User: The target is the arginine repressor, a bacterial regulator of arginine metabolism.

Target sequence: MSKAQPAGKDRRQQAILALVSRGSAHTQQDIAAALSRRGHRVTQATISRDIHELGLVRSGAGYRSTAALVRELVLSIEVVQPLAVIRTPPGTANLVARRIDEASLPGVAGTVAGDDTIIAVLRQPGASRSLKELLQSGD

Starting minibinder: HRRLEIYVSLRDADPEEIRILARAVAFIAGRGSPPDFEIYIDPRSNEEGERVFREALREALDDARRR

Co-folded model of the target and the binder:
Amino acid sequence: MSKAQPAGKDRRQQAILALVSRGSAHTQQDIAAALSRRGHRVTQATISRDIHELGLVRSGAGYRSTAALVRELVLSIEVVQPLAVIRTPPGTANLVARRIDEASLPGVAGTVAGDDTIIAVLRQPGASRSLKELLQSGD
Amino acid sequence: HRRLEIYVSLRDADPEEIRILARAVAFIAGRGSPPDFEIYIDPRSNEEGERVFREALREALDDARRR
């Protein structure tokens, strides 16, 4: 078998993302049922790996992307160069700061996250736009 | 007795940027005196910069106490 089969995995993972975007992925059983209707019979271990690879987390009512969750957690962004001060709900600053770090924005030199506050060091004024796009944009 | 957890990411910060980050930590931590915080440096952070950061943090915390 010399051909890779990425198309089957791609279609499966796209089906999972579609279910999540509609708000219909409440449990792994929901995901399994939706995949079965599309002809994908997979183990729970495969579903768990797909969830991890897609950046999905269980949050209250069901599975959501971490990017979408982070956008809900940013309460404000105030820029006083060279600092951006980002406010979040208590206990969630670390999650938001990790999103910033993983994005590797070239204008952001580093971050400090407390309980409800993140301070990011900006290398130039334009970096604040990239930071705001990351944290407040749908893409 | 909850301690304030402070998470720091240094990525590719240069020494001056690291000093700014250290002062930011001291500012956040200084709101709860005496020390009632823990600092966690992201393990993917610049390892060379971590040494500079810890030095700068010690100095920034010492300065805050002298005030």

Where is the site?

Reply: It spans the target's strand from Val108 to Ala113, nearby Ile119, Val121 and Arg123, and a helix bearing Asn94, Arg98 and Asp101. All structures and outcomes here are computed, not measured. Residues cited with numbers above 67 are the target's; the rest are the binder's. Each variant is compared with the parent, the best design so far.

User: What happens to binding with p.Ile20Leu/p.Arg67Gln? Ile20, in the first helix, rests on target Val121; terminal Arg67 has no lasting contact.

Reply: Predicted binding increases, and both edits carry forward. Leu20 still meets Val121 and Gln67 stays free. Leucine may fit better, but neither edit is isolated.

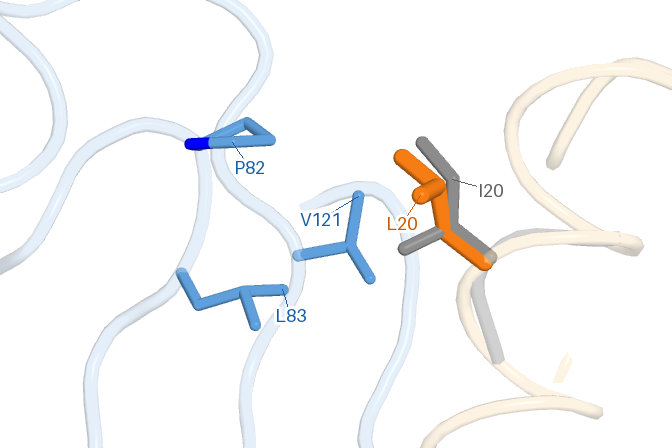
The edit p.Ile20Leu appears near Leu83 and Val121, with the old side chain gray, the new orange and target residues blue. Each close-up shows one of several predicted models, with close polar atoms joined by dashes; the text counts only contacts that most of the models share.

User: Is p.Leu21Phe/p.Asp42Asn stronger, weaker or unchanged? Helical Leu21 covers target Gly110, Thr111, Val112 and Val121; loop Asp42 lies near like-charged Asp101.

Reply: A much weaker binder, as modelled. Phe21 also reaches Ala109, which Ala13 loses, and Asn42 grazes Asp101. The ring may crowd the interface.

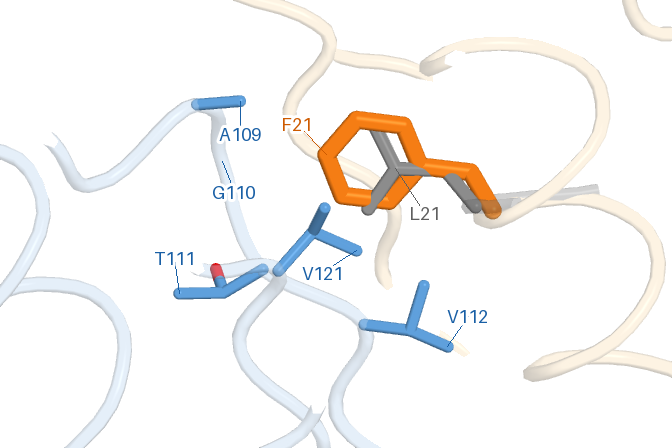
Here p.Leu21Phe faces target Ala109 through Val112 and Val121.

User: Does p.Glu5Arg/p.Asp12Ile give better affinity than the parent? Strand residue Glu5 skims target Ala113 and Gly114; loop Asp12 makes a salt bridge and backbone hydrogen bond with Arg123.

Reply: No, far poorer predicted affinity. No reliable pose emerges, so blaming the lost charge at position 12 is only a guess.

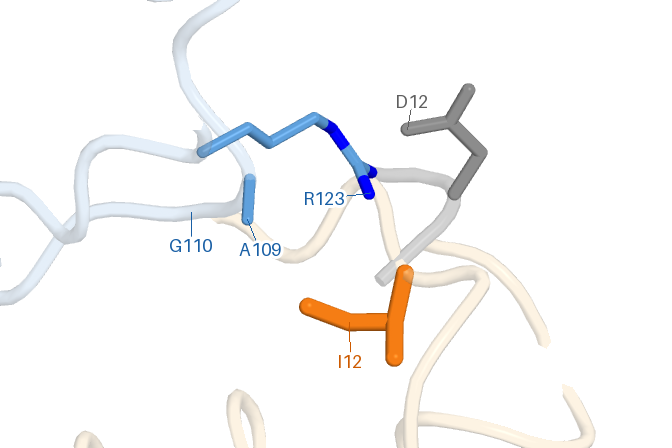
Target Ala109, Gly110 and Arg123 accompany p.Asp12Ile.

User: Does p.Arg11His/p.Asp12Gly strengthen binding? Loop Arg11 touches target Ser104 and hydrogen-bonds to the Leu105 and Val108 backbone; Asp12 pairs with Arg123.

Reply: No, computed binding gets much weaker. His11 merely brushes Ala109, and Gly12 keeps only the backbone bond to Arg123. Lost polar contacts and a floppier loop could both contribute.

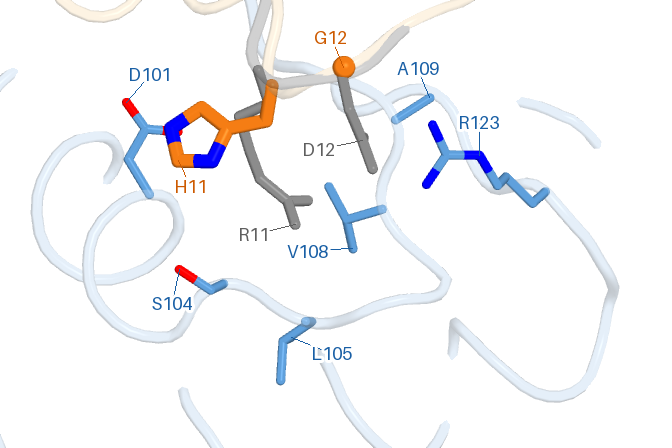
The pair p.Arg11His/p.Asp12Gly is drawn with target Leu105, Val108 and Arg123.

User: Is p.Ala13Pro enhancing, neutral or detrimental? This loop alanine leans on target Ala109.

Reply: Enhancing, in the prediction, so it joins the parent. Pro13 only grazes Ala109 and Arg123, but Arg11 trades its Ser104, Leu105 and Val108 contacts for an Asp101 salt bridge, plus packing and backbone pairing with Ala109. Proline probably stiffens the loop in a useful shape.

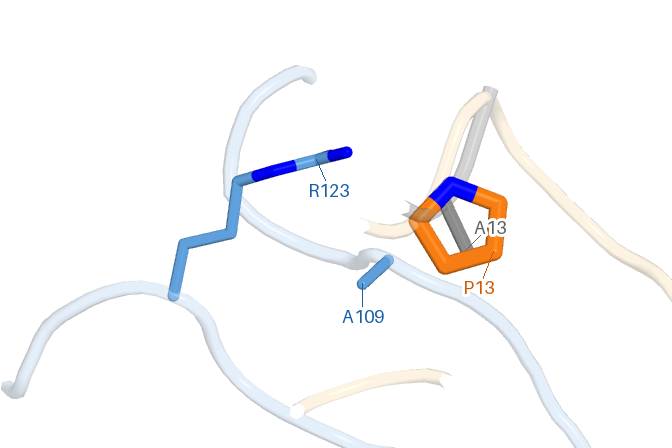
This view places p.Ala13Pro beside target Ala109 and Arg123.

User: What happens with p.Ile6Leu/p.Arg11Leu/p.Ile28Leu/p.Arg44Asp? Strand residue Ile6 skims target Val112 and Ala113, helical Ile28 meets Val112 and Ile119, and both loop arginines pair with Asp101.

Reply: Predicted binding drops sharply. Leu11 keeps its backbone bonds and Leu28 adds Thr117, but both Asp101 bridges vanish. Removing a polar side chain at 11 and adding an acid near Asp101 may each hurt.

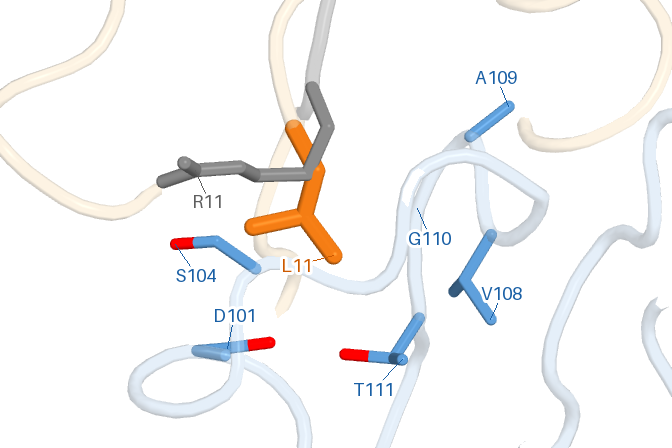
Here p.Arg11Leu appears with target Asp101, Val108 and Ala109.

User: Sort p.Arg11Asn: stronger, weaker or no change? Arg11 bridges to target Asp101 and makes backbone bonds with Ala109 and Arg123.

Reply: Essentially no change is predicted, so the parent stays. Asn11 keeps those backbone bonds and hydrogen-bonds to the Leu105 and Val108 backbone, perhaps offsetting the Asp101 bridges lost here and at Arg44.

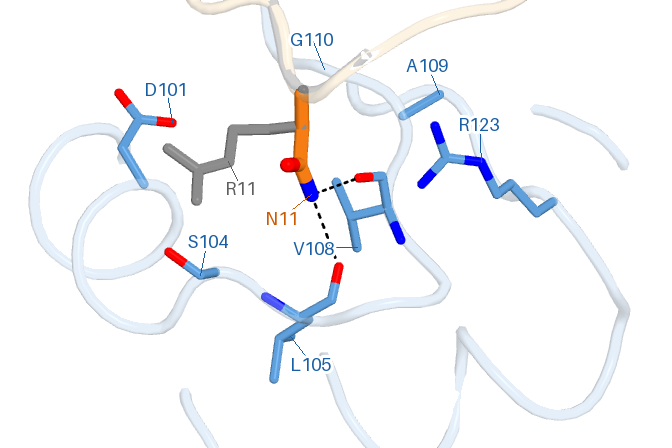
Target Asp101, Leu105 and Val108 frame p.Arg11Asn.

User: Does p.Asp42Leu improve on the parent's affinity? Asp42 sits near target Asp101, another acid.

Reply: No, computed affinity is about equal. Leu42 hardly reaches Asp101, suggesting that the repulsion costs little.

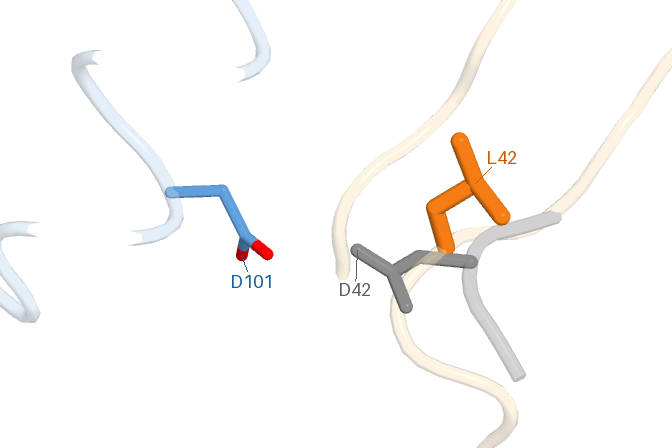
The edit p.Asp42Leu is shown with target Asp101.

User: Does p.Arg44Leu strengthen binding? Arg44 forms a salt bridge with target Asp101.

Reply: No, modelled binding stays about the same. Leu44 has no stable contact, so that bridge seems dispensable.

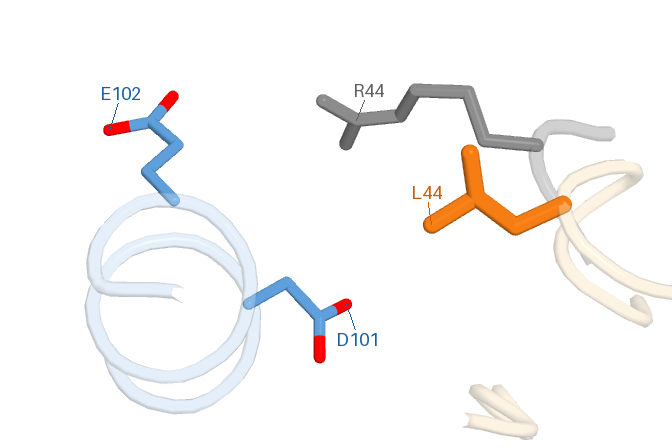
Target Asp101 and Glu102 accompany p.Arg44Leu.

User: How would you classify p.Val8Leu/p.Leu10Ile/p.Glu17Asp/p.Arg44Asn? Strand residues Val8 and Leu10 brush the target strand. Helical Glu17 touches Ala109 and Val121 and pairs with Arg123; Arg44 pairs with Asp101.

Reply: Strongly detrimental, by prediction. With no dependable pose, contacts cannot explain it. Aspartate's shorter reach and altered branching along the strand are both candidates.

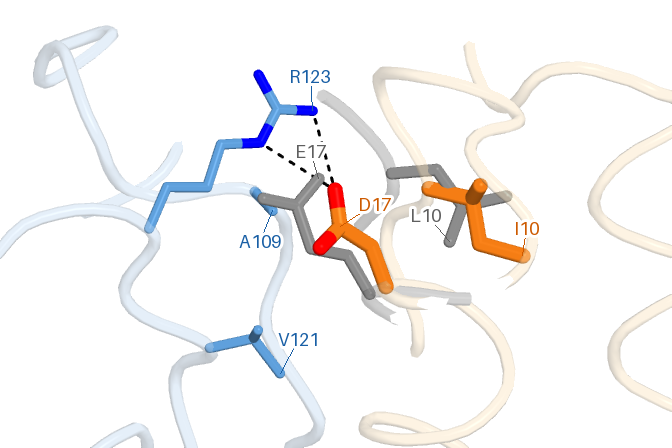
The pair p.Glu17Asp/p.Leu10Ile appears with target Ala109, Val121 and Arg123.

User: What does p.Leu10Phe/p.Arg11Asn/p.Asp12Glu/p.Arg31Asn do to binding? Leu10 skims target Ala109, Arg11 bridges to Asp101, and Asp12 has a backbone bond with Arg123. Loop Arg31 hydrogen-bonds to Thr117, near like-charged Arg87.

Reply: Predicted binding stays roughly put. Phe10 remains peripheral, Asn11 again finds the target backbone, Glu12 keeps the Arg123 bond, and Asn31 disengages. Preserved backbone bonds may explain the tolerance.

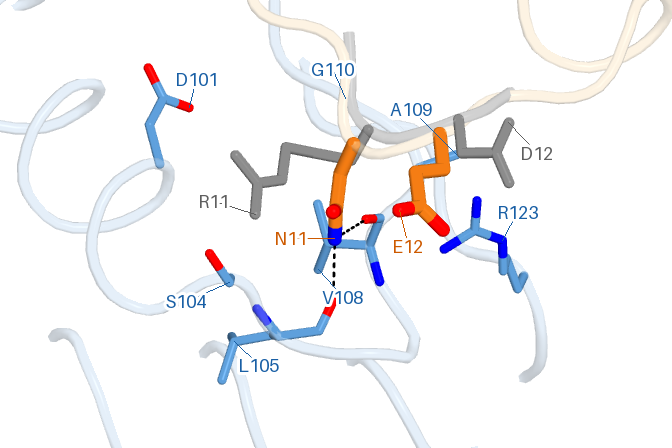
Target Leu105, Val108 and Arg123 are drawn around p.Arg11Asn/p.Asp12Glu.

User: Is p.Leu4Gly/p.Ser9Arg/p.Leu21Phe/p.Arg44Ser stronger, weaker or unchanged? On the strand, Leu4 touches target Asp115 and Ser9 hydrogen-bonds to Asp101 and Thr111. Leu21 covers Gly110, Thr111 and Val121; Arg44 pairs with Asp101.

Reply: Much weaker, as computed. Gly4 and Ser44 lose contact, Arg9 reaches Asn94, Arg98 and Asp101, and Phe21 spreads onto Ala109 and Val112. Both Phe21 variants fare badly, hinting at crowding, though neither isolates it.

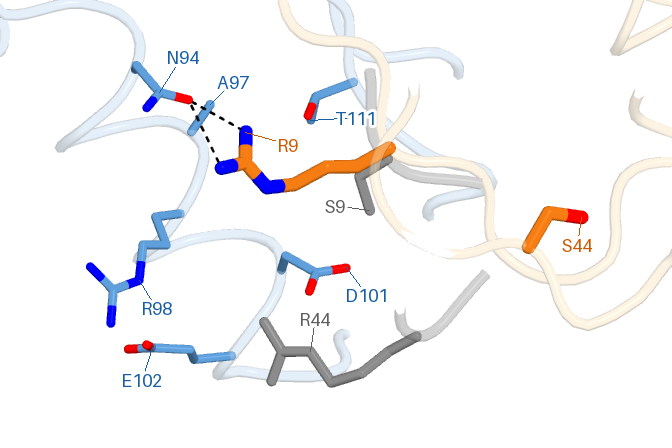
Here p.Ser9Arg/p.Arg44Ser faces target Asn94, Arg98 and Asp101.

User: Does p.Arg2Met/p.Tyr7Arg/p.Ile28Tyr/p.Arg31Asn give better affinity? Loop Arg2 pairs with target Asp115, and strand residue Tyr7 touches Asn94 and bonds to the Ala113 backbone. Ile28 meets Val112 and Ile119; Arg31 bonds to Thr117.

Reply: No, far poorer modelled affinity. Met2 and Asn31 disengage. Arg7 takes over Asp101 from Arg11 and Arg44 but approaches positive Arg98, while Tyr28 leaves Ile119 and bonds to the Thr117 backbone. Repulsion and disrupted hydrophobic packing may share the blame.

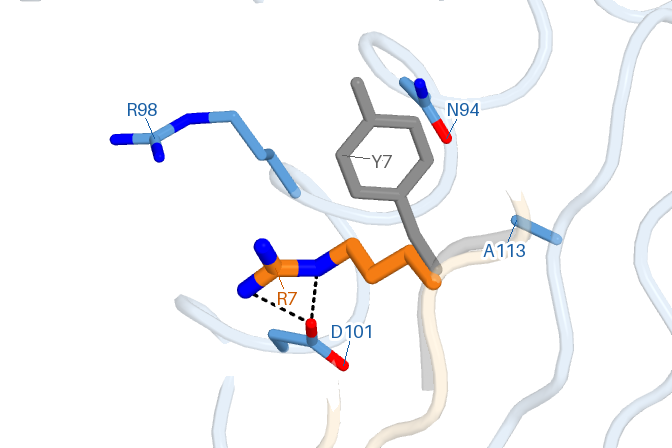
Target Asn94, Arg98 and Asp101 frame p.Tyr7Arg.

User: Does p.Glu5Ile/p.Ala24Met strengthen binding? Glu5 grazes target Ala113 and Gly114; helical Ala24 nestles against Val112 and Ile119.

Reply: No, predicted binding gets far weaker. The binder cannot be placed reliably; methionine may be too large for alanine's space.

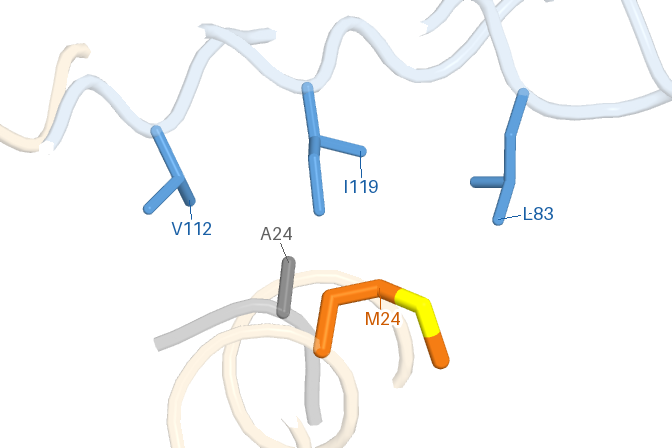
This view shows p.Ala24Met with target Leu83, Val112 and Ile119.

User: Is p.Tyr7Phe/p.Arg11Asn/p.Gly49Asp/p.Glu50Gln enhancing, neutral or detrimental? Tyr7 touches target Asn94 and Arg11 pairs with Asp101; Gly49 and Glu50, in the second helix, lack lasting contacts.

Reply: Enhancing, as modelled, and all four edits carry forward. Phe7 keeps tyrosine's contacts, Asn11 bonds to the Leu105 and Val108 backbone, and Asp49 and Gln50 stay free. Since p.Arg11Asn alone is neutral, the contacts leave the gain unexplained.

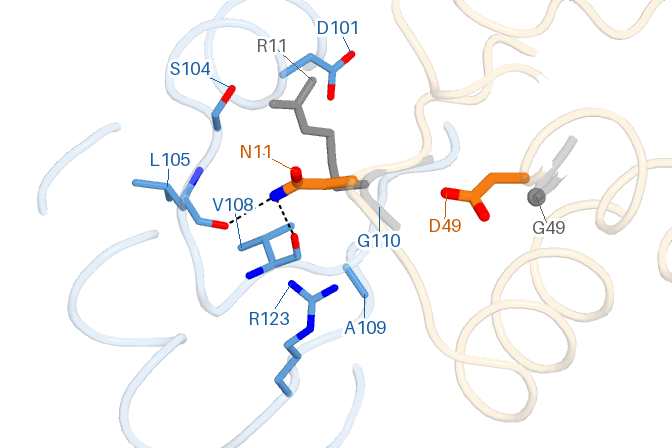
The pair p.Arg11Asn/p.Gly49Asp is shown with target Leu105, Val108 and Ala109.

User: What happens with p.Glu17Gln/p.Asp42Ser? Glu17 bridges to target Arg123, and Asp42 neighbors Asp101.

Reply: Computed binding holds about steady. Gln17 loses the bridge but still touches Ala109 and Val121, Ser42 hydrogen-bonds to Asp101, and Phe7 shifts from Asn94 to Ala97, Arg98 and Asp101. Gains and losses may cancel.

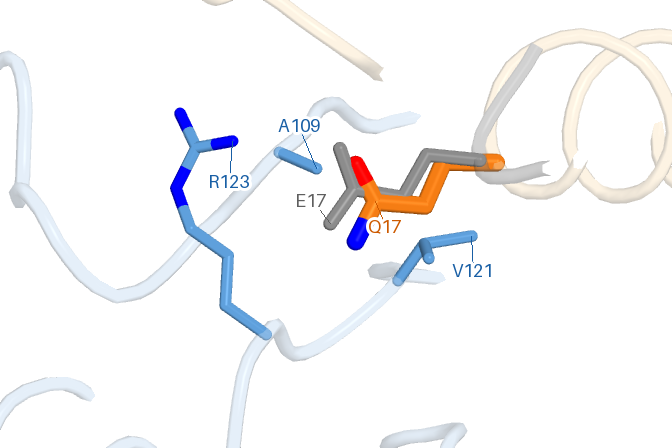
Target Ala109, Val121 and Arg123 accompany p.Glu17Gln.

User: Sort p.Ala26Val/p.Arg44Lys: stronger, weaker or no change? Helical Ala26 has no stable contact; Arg44 now pairs with target Glu102, near positive Arg98.

Reply: No real change is predicted. Neither new residue engages the target, though binder Phe27 settles against Ile119. Again, Arg44 appears optional.

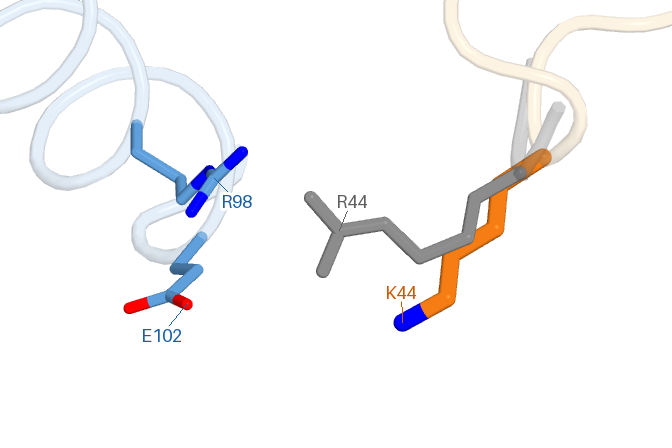
Here p.Arg44Lys appears with target Arg98 and Glu102.

User: Does p.Ala24Met/p.Phe27Val/p.Ile28Asn/p.Asp42His beat the parent's affinity? Ala24 and Ile28 contact target Val112 and Ile119, helical Phe27 brushes Ile119, and Asp42 neighbors Asp101.

Reply: No, predicted affinity is far poorer. Met24 retains only Ile119, while Val27 and Asn28 lose contact. Lost hydrophobic packing probably outweighs the new bonds from His42 and Arg44 to Asp101.

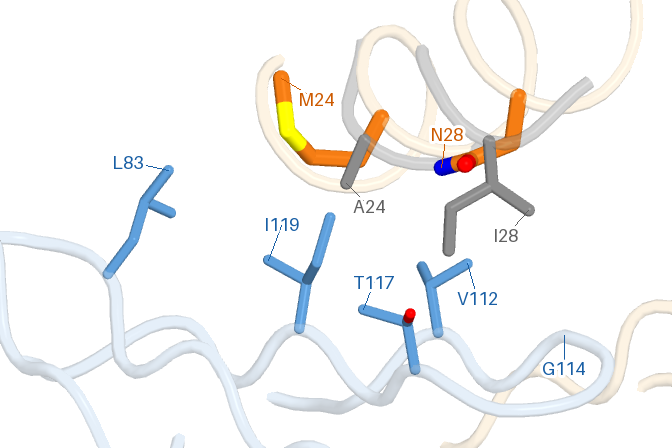
Target Val112, Thr117 and Ile119 frame p.Ala24Met/p.Ile28Asn.

User: Which design is best overall?

Reply: The one carrying p.Tyr7Phe/p.Arg11Asn/p.Ala13Pro/p.Ile20Leu/p.Gly49Asp/p.Glu50Gln/p.Arg67Gln. It is predicted to bind far better than the start, with a confidently modelled interface.

Its sequence: HRRLEIFVSLNDPDPEEIRLLARAVAFIAGRGSPPDFEIYIDPRSNEEDQRVFREALREALDDARRQ

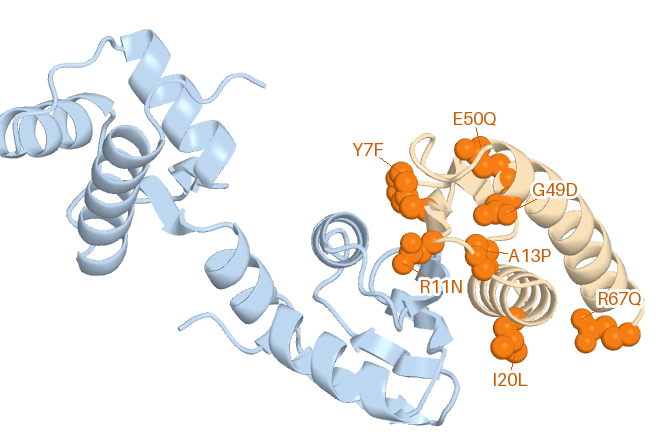
The whole complex shows the target pale blue, the binder pale orange and side chains changed from the start as orange spheres.

User: What does this target want from a binder?

Reply: The predictions favor backbone pairing from binder positions 7, 9 and 11 to target Ala113, Thr111 and Ala109, with an aromatic ring at 7, serine retained at 9, and asparagine or arginine donating hydrogen bonds at 11. Near target Arg123, they favor an acid at 12, proline at 13, and glutamate or possibly glutamine at 17.

They also favor an aliphatic helix face of Leu20, Leu21, small Ala24, Val25 and Ile28 over the target's hydrophobic Val112, Ile119 and Val121. The charges at 42 and 44 seem individually dispensable. They argue against extra bulk at 21 or 24, polar groups at 28, histidine or leucine at 11, and glycine or isoleucine at 12, though each warning rests on variants with several edits.